# Tuning a minibinder against a bacterial cupin

The binder covers a patch of strands and loops on a cupin from a Gemmatimonadota bacterium, where aromatic, proline and glycine residues lie among charged side chains. It is an 89-residue minibinder that meets this surface with three strands and nearby loops.

Target sequence: MAAAREARQNGAAAEAGPDVKRFERPDRRLVFEQGSLEAIKVGGRMIGKGSYGPGWKWSRAAGGGGLPAHVGVVLSGRAKARERAGRETDLLPGDCFHLTTATDLRVVGYRPCEILYVSGVEGLMHKLQRQQ

Starting binder: DKLLEKFLEKAIDKIKIGVAFIAILFGNYIVAAQLFKDENGVITLKSVKVVEDEDAPNKKPTKKALRKAKKLAKIVKKLIKKILRRLRQ

The predicted pose of the binder on its target:
């Protein structure tokens, strides 16, 4: 890890080491009401981080557009996934989940919710960007 | 409001680059401030909203409580702006 960062800082003089990025300097950032979505391309994959405040809800943020399929991990806070029939599932820190268009997602309580997206962040970003 | 201001100062001091949230509970309502810290360390206030806690277990929202939450939101907004002005020197 340290050697790879040193090689990157010294430019292209050495062979490529580990690919390391930080969400503080994302490849793409979308800031919207009550939240943000950041994306980085790492190892040929798009990894995302969503940060959502109290009262945030996908259906409101996306203007009624459906939730694209994605896989995520809750890093902090609490969210609920709501199915069309009204069933709600808690998403707590450490939970790994797959959500599709059949569900809505909302932040629970006063703590912000942070989600790491291991797949599907492009679709989320595309839908949210159309509402900006 | 000196205790609230100190709380807000500590919360703002801890925010990282990107979007940050500061929340204050008031009955079935949440006063939520959204801030953004850019790569240069400049912090801006994006909004202060009153949202209903949909999962509040035991209390019915009232017009009086909503009015008080909106008052608190105005105070929070003013205090955050004051703190940010001091940070700009």
């Amino acid at each position: 890890m340290a050697a790879a960062r040193e090689a990157r800082q010294n430019g292209a003089a050495a062979e490529a080491g580990p690919d390391v990025k930080r969400f503080e300097r994302p490849d793409r950032r979308l800031v919207f009401e009550q939240g943000s979505l950041e994306a980085i391309k790492v190892g040929g994959r798009m990894i995302g981080k969503g940060s959502y405040g109290p009262g945030w809800k996908w259906s409101r943020a996306a203007g009624g557009g459906g939730l694209p399929a994605h896989v995520g991990v809750v890093l902090s806070g609490r969210a609920k996934a709501r199915e069309r029939a009204g069933r709600e599932t808690d998403l707590l820190p450490g939970d790994c989940f797959h959500l599709t268009t059949a569900t809505d997602l909302r932040v629970v309580g006063y703590r912000p919710c942070e989600i790491l997206y291991v797949s599907g962040v492009e679709g989320l970003m595309h839908k949210l960007q159309r509402q900006q | 409001d000196k205790l609230l201001e100190k709380f807000l100062e500590k919360a703002i001091d801890k925010i990282k680059i990107g979007v940050a949230f500061i929340a204050i509970l008031f009955g079935n309502y949440i006063v939520a401030a959204q801030l953004f810290k850019d790569e240069n360390g400049v912090i801006t206030l994006k909004s202060v909203k009153v949202v209903e806690d949909e999962d509040a277990p035991n209390k019915k929202p009232t017009k009086k409580a909503l009015r008080k939450a909106k008052k608190l939101a105005k105070i929070v907004k003013k205090l955050i702006k004051k703190i940010l002005r001091r940070l700009r020197q």

Nothing here was made or assayed; all structures and binding effects are predictions.

Each variant is compared with the working design, the best so far, and its substitutions are dropped unless stated otherwise. Residues belong to the binder unless labelled as the target's.

## Variant 1

With Leu25Pro and Ala32Tyr, computed binding goes up. Proline rests against target Tyr110, as leucine did. Tyr32 keeps alanine's contact with target Pro54 and also reaches target Gln34, so its broad ring may fill spare room, although Lys49 packs less against target Glu33. Both substitutions enter the working design.

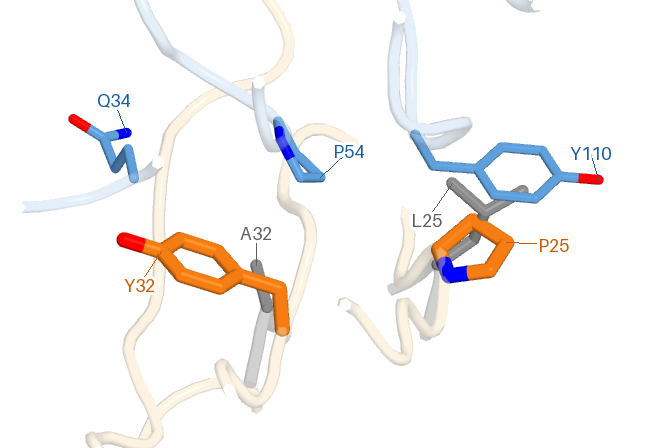
Ala32Tyr and Leu25Pro near target Gln34, Pro54 and Tyr110, with old side chains gray, new ones orange and target residues blue. Dashes in these pictures mark polar contacts in a single prediction; the description keeps to bonds found in a majority of the models.

## Variant 2

Ala23Asn with Pro25Lys is predicted to be very harmful. Both strand positions let go of target Tyr110: Asn23 shifts to target Pro54, and Lys25 finds no stable partner. Glu54 also loses its salt bridge to target Lys57. Nonpolar groups probably cover the tyrosine ring better.

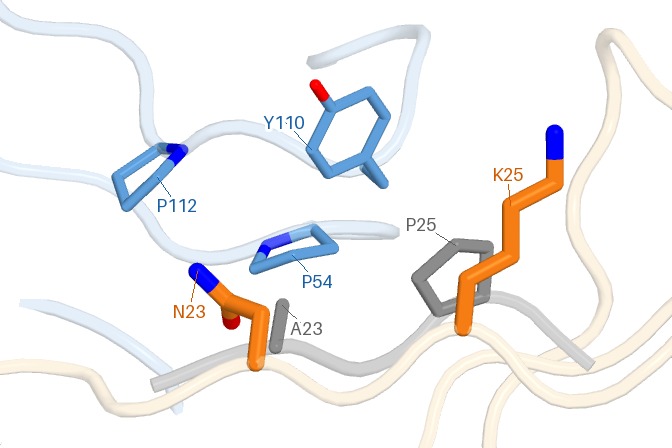
Ala23Asn and Pro25Lys beside target Pro54, Tyr110 and Pro112.

## Variant 3

The modelled interface deteriorates with Phe21His and Ala23Met. Histidine retains phenylalanine's packing on target Tyr52, Gly53 and Pro112, trading target Gln34 and Gly35 for a hydrogen bond to target Ser51. Methionine leaves target Tyr110 for target Pro54 and Pro112, while Val51 loses target Pro54. Either substitution could be responsible.

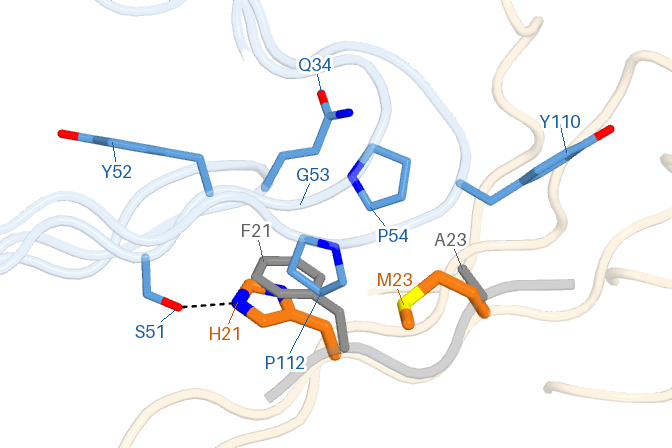
Phe21His and Ala23Met with target Ser51, Tyr52, Pro54, Tyr110 and Pro112.

## Variant 4

Tyr32Ala and Phe36Trp bring computed binding down. Alanine keeps target Pro54 but cannot reach target Gln34. Tryptophan adds target Val31 to phenylalanine's contact with target Arg29, yet Val19 loses that same valine, so the larger ring may merely displace a neighbor.

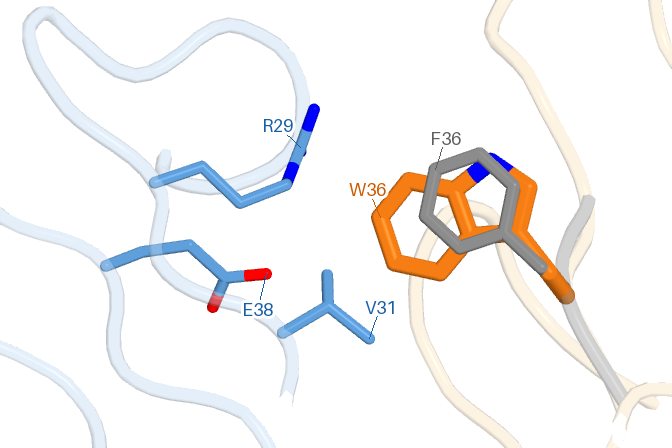
Phe36Trp near target Arg29, Val31 and Glu38.

## Variant 5

Combining Phe21Tyr with Lys46Tyr makes the modelled interface deteriorate sharply. Tyr21 keeps most of the earlier packing and hydrogen-bonds to the target backbone at Gln34, Gly35 and Ser51. Tyr46 meets target Val31, where lysine had no steady contact. Binder Gln34 loses its bond to the backbone of target Gln34, but the contacts hardly explain so large a drop.

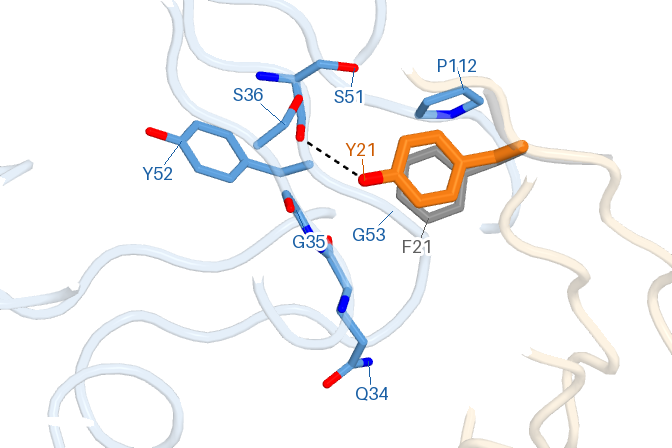
Phe21Tyr among target Gln34, Gly35, Ser51, Tyr52 and Pro112.

## Variant 6

Ile17Glu plus Gln34Glu is predicted to be severely harmful, leaving no reliable placement for the binder. Ile17 had packed against target Glu24, which could repel a glutamate. Binder Gln34 had hydrogen-bonded to the backbone of target Phe32 and Gln34, and glutamate lacks its amide's donor hydrogens.

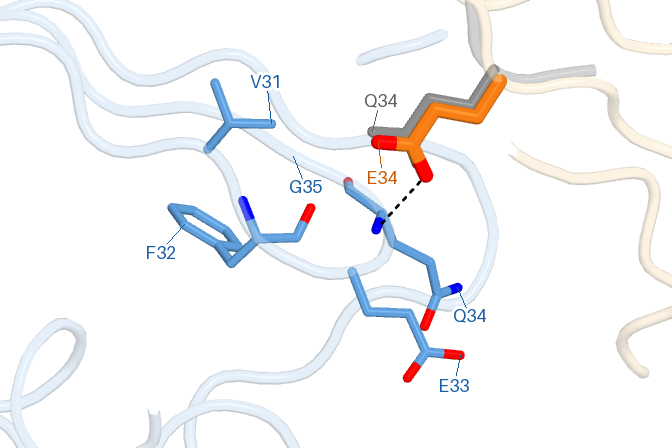
Gln34Glu beside target Phe32, Glu33 and Gln34.

## Variant 7

Computed binding falls steeply with Pro25Leu and Asp55Ala. Leucine still contacts target Tyr110. Alanine, however, gives up aspartate's salt bridges to target Lys80 and Arg106 and only grazes target Val108 and Gly109. Neighboring Glu54 loses target Lys57 too. Removing an acid from this basic patch is the likelier cause.

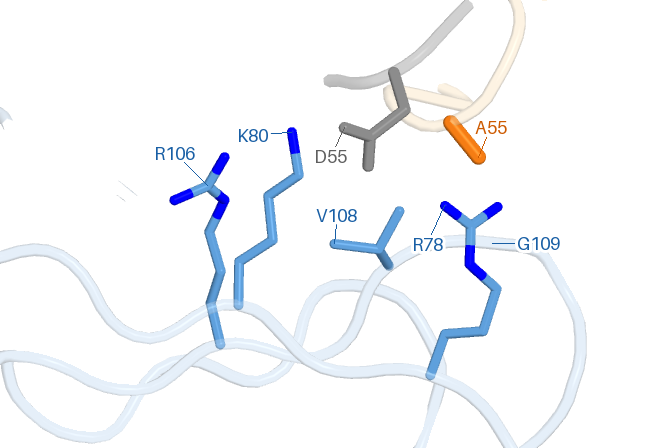
Asp55Ala near target Lys80, Arg106, Val108 and Gly109.

## Variant 8

After Glu39Asp and Glu54Asn, the modelled interface deteriorates badly. The shorter Asp39 loses the salt bridge to target Arg25. Neutral Asn54 exchanges bridges to target Lys57 and Arg106 for a hydrogen bond to the backbone of target Val107, and Asp55 switches from target Arg106 to Arg78. Both reach and charge may matter in these loops.

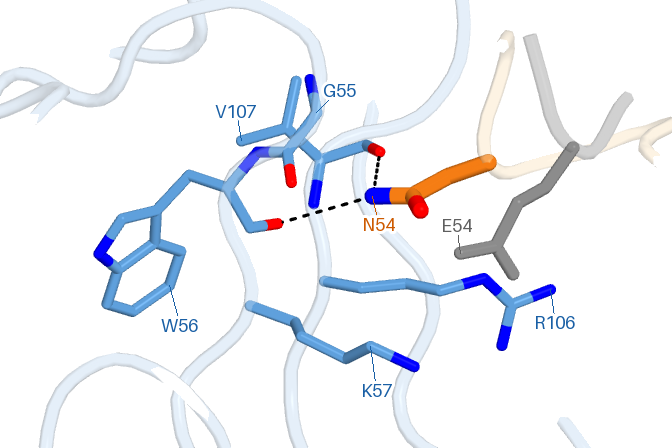
Glu54Asn with target Lys57, Arg106 and Val107.

## Variant 9

Phe36Arg and Lys46Arg are together predicted to be highly harmful. Where phenylalanine packed against target Arg29, Arg36 brings a like charge close, probably causing repulsion. Tyr32 also loses target Gln34. New contacts, including Arg46 on target Val31, do not appear to compensate.

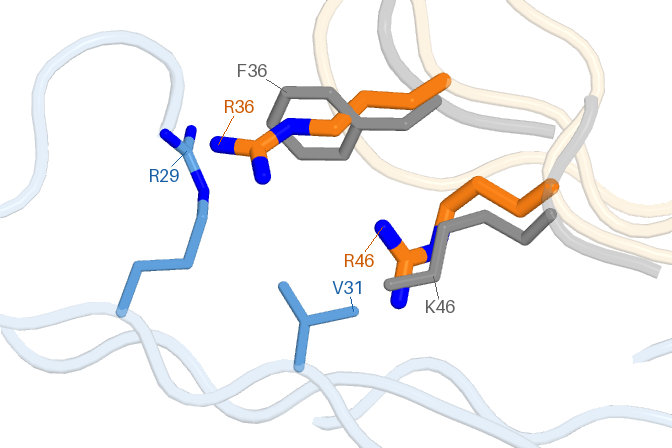
Phe36Arg and Lys46Arg near target Arg29 and Val31.

## Variant 10

Val19Lys with Pro25Val sends computed binding far down, and the complex cannot be modelled with confidence. Val19 had nestled against target Val31 and Ser36, where a long, charged chain may be difficult to bury. The effect of replacing proline beside target Tyr110 cannot be separated from this.

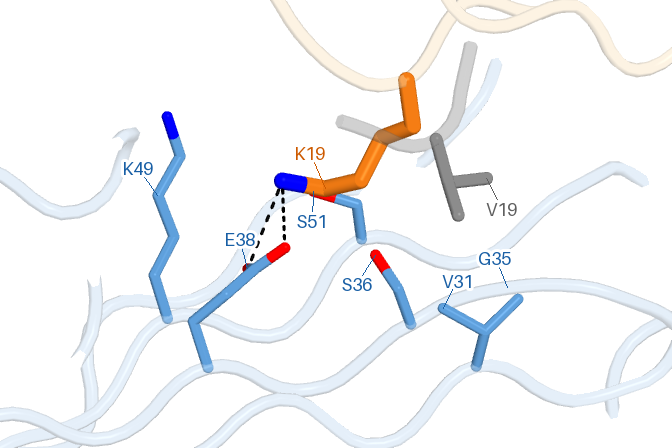
Val19Lys near target Val31, Ser36 and Glu38.

## Variant 11

The modelled interface deteriorates greatly under Ala23Trp and Pro25Val. Both positions still touch target Tyr110, and tryptophan extends to target Arg111 and Pro112. Meanwhile, Glu54 loses its bridge to target Lys57. The bulky ring may shift the binder, though this link breaks in every confidently modelled replacement of Pro25 so far.

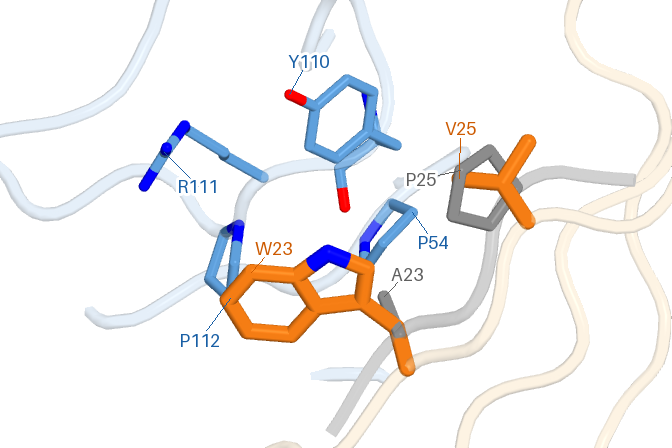
Ala23Trp and Pro25Val against target Tyr110, Arg111 and Pro112.

## Variant 12

Phe21His with Lys46Gln is predicted to be helpful. Histidine again hydrogen-bonds to target Ser51 while packing on target Tyr52, Gly53 and Pro112. Tyr32 gains target Gly53, and binder Gln34 bonds to the backbone of target Gly35. Gln46 only brushes target Val31.

A smaller, polar ring seems to suit this spot, which casts suspicion on Met23 in variant 3, although histidine is never tried alone. The working design takes both substitutions.

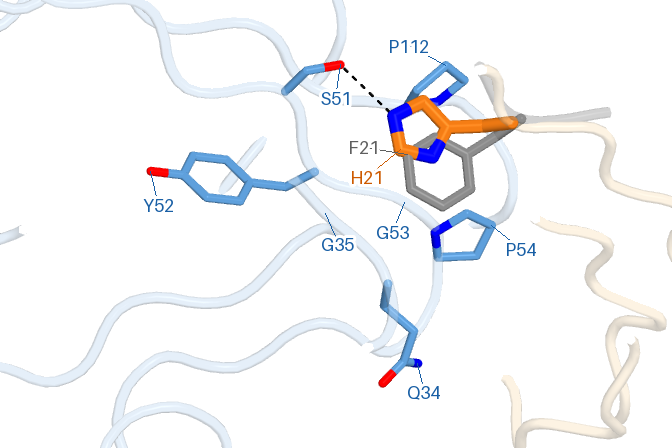
Phe21His among target Ser51, Tyr52, Gly53 and Pro112.

## Variant 13

With Phe36Glu and Glu54Pro, computed binding goes down heavily. Glu36 gives up the ring's packing on target Arg29 and Val31 without forming a salt bridge to the arginine. Uncharged Pro54 loses the bridges to target Lys57 and Arg106. Glu39 regains its bridge to target Arg25, apparently too little to offset these losses.

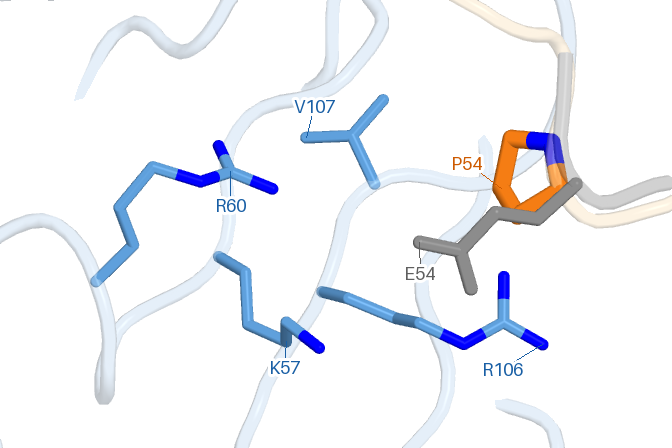
Glu54Pro near target Lys57, Arg60 and Arg106.

## Variant 14

Ala23Met and Tyr32Asp are predicted to do great harm, and no dependable binding arrangement emerges. Alanine had touched target Tyr110, while tyrosine had covered target Gln34, Gly53 and Pro54. Met23 still allowed a modelled complex in variant 3, so a short, charged aspartate on this uncharged surface is the stronger suspect.

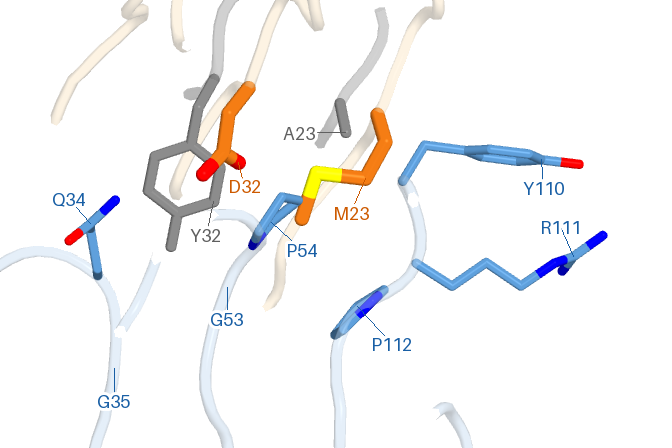
Ala23Met and Tyr32Asp with target Gln34, Gly53, Pro54 and Tyr110.

## Variant 15

His21Phe paired with Ala23Asn lowers computed binding. Phenylalanine regains target Gln34 but cannot hydrogen-bond to target Ser51, and the links from Tyr32 to target Gly53 and from binder Gln34 to target Gly35 disappear. Asn23 keeps target Tyr110, bonds to its backbone and reaches target Pro54 and Pro112. These additions seem not to repay the losses.

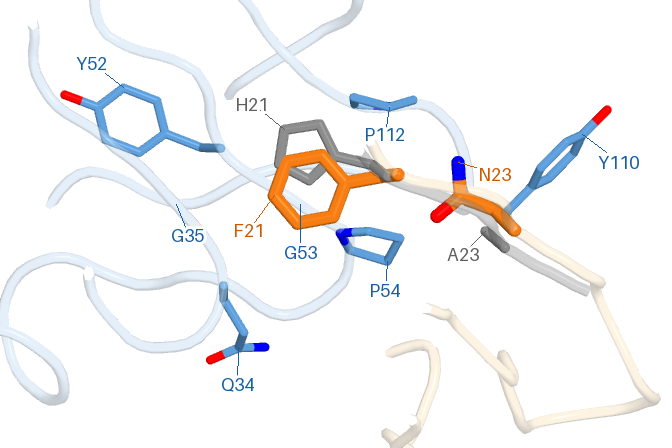
His21Phe and Ala23Asn near target Tyr52, Pro54, Tyr110 and Pro112.

## Variant 16

Gln34His and Val51Tyr make the modelled interface deteriorate drastically, with the binder's position left uncertain. Glutamine had bonded to the backbone of target Phe32, Gln34 and Gly35, a pattern that a rigid ring may not match. Tyrosine could also crowd target Pro54, where valine had fitted.

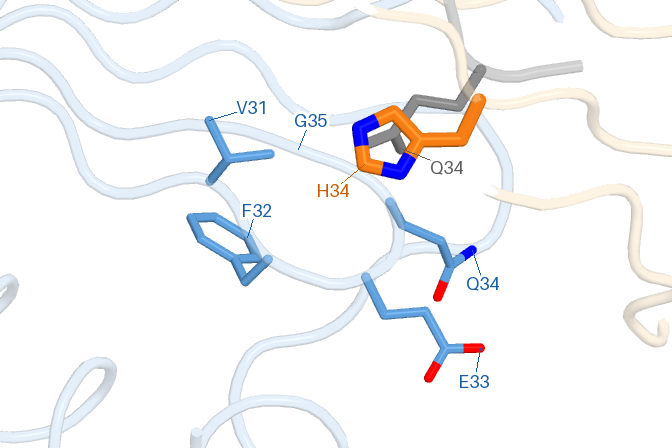
Gln34His alongside target Phe32, Gln34 and Gly35.

## Variant 17

Computed binding drops sharply for Ala23Glu with Glu54Ser, and no trustworthy complex results. Glutamate puts a charge where alanine's methyl group met target Tyr110. Serine removes the acid that paired with target Lys57 and Arg106. Either could unsettle the interface.

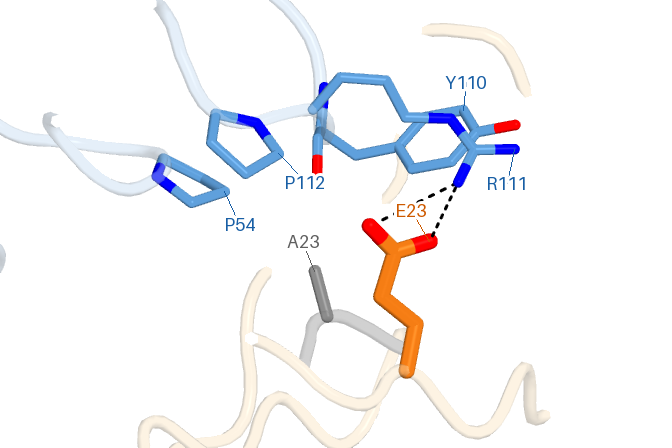
Ala23Glu near target Pro54, Tyr110 and Pro112.

## Variant 18

His21Asp together with Asp55Ala is predicted to be extremely harmful, and the binder cannot be placed reliably. Aspartate lacks the ring that lay against target Tyr52, Gly53 and Pro112, while alanine cannot form salt bridges to target Lys80 and Arg106. Asp55Ala still permitted a modelled complex in variant 7, suggesting that Asp21 adds to the damage.

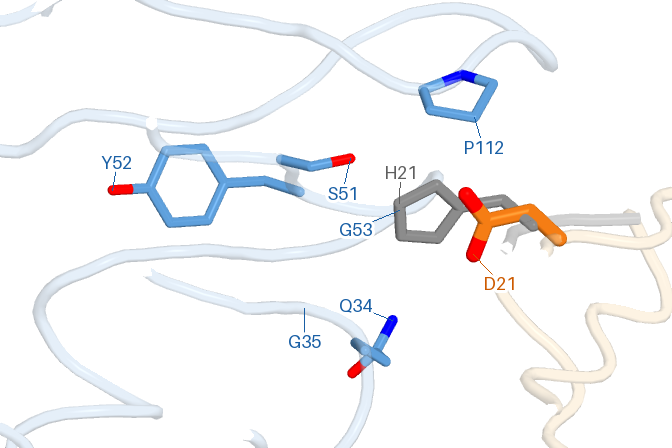
His21Asp among target Ser51, Tyr52, Gly53 and Pro112.

## What this target wants from a binder

The best design is variant 12, which carries Phe21His, Leu25Pro, Ala32Tyr and Lys46Gln and is predicted to bind better than the starting binder, with a confidently modelled interface.

Final binder: DKLLEKFLEKAIDKIKIGVAHIAIPFGNYIVYAQLFKDENGVITLQSVKVVEDEDAPNKKPTKKALRKAKKLAKIVKKLIKKILRRLRQ

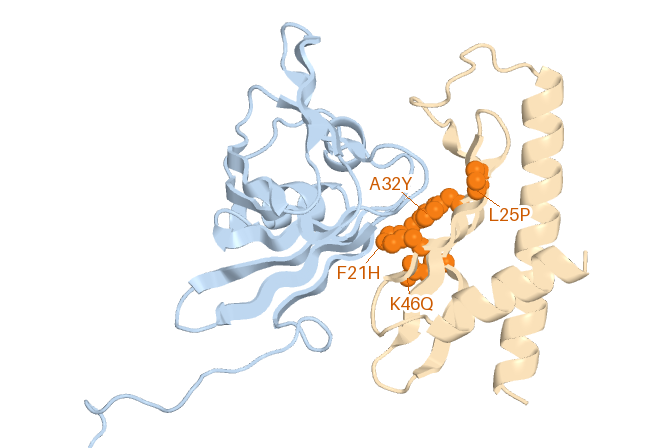
The final complex, with the target pale blue, the binder pale orange and side chains that differ from the start as orange spheres.

Because substitutions came in pairs, preferences at single positions are inferences. On the strands, the predictions favor a compact, hydrogen-bonding ring at position 21, as histidine provides beside target Ser51 and Tyr52. They favor tyrosine at 32 over target Gly53 and Pro54, and phenylalanine at 36 against target Arg29 and Val31. Binder Gln34 supplies an amide for the target backbone.

Modest nonpolar side chains surround these: Ala23, Pro25 and Ile30 at target Tyr110, Val19 at target Val31, and Val51 at target Pro54. In the loops, the predictions favor keeping Glu54 and Asp55 opposite target Lys57, Lys80 and Arg106.

They argue against neutralizing those acids, enlarging Ala23, facing target Arg29 with a positive charge, or placing charges at packing positions such as 19, 21 and 32. Extra contacts alone are a poor guide, since several variants gain them while computed binding goes down.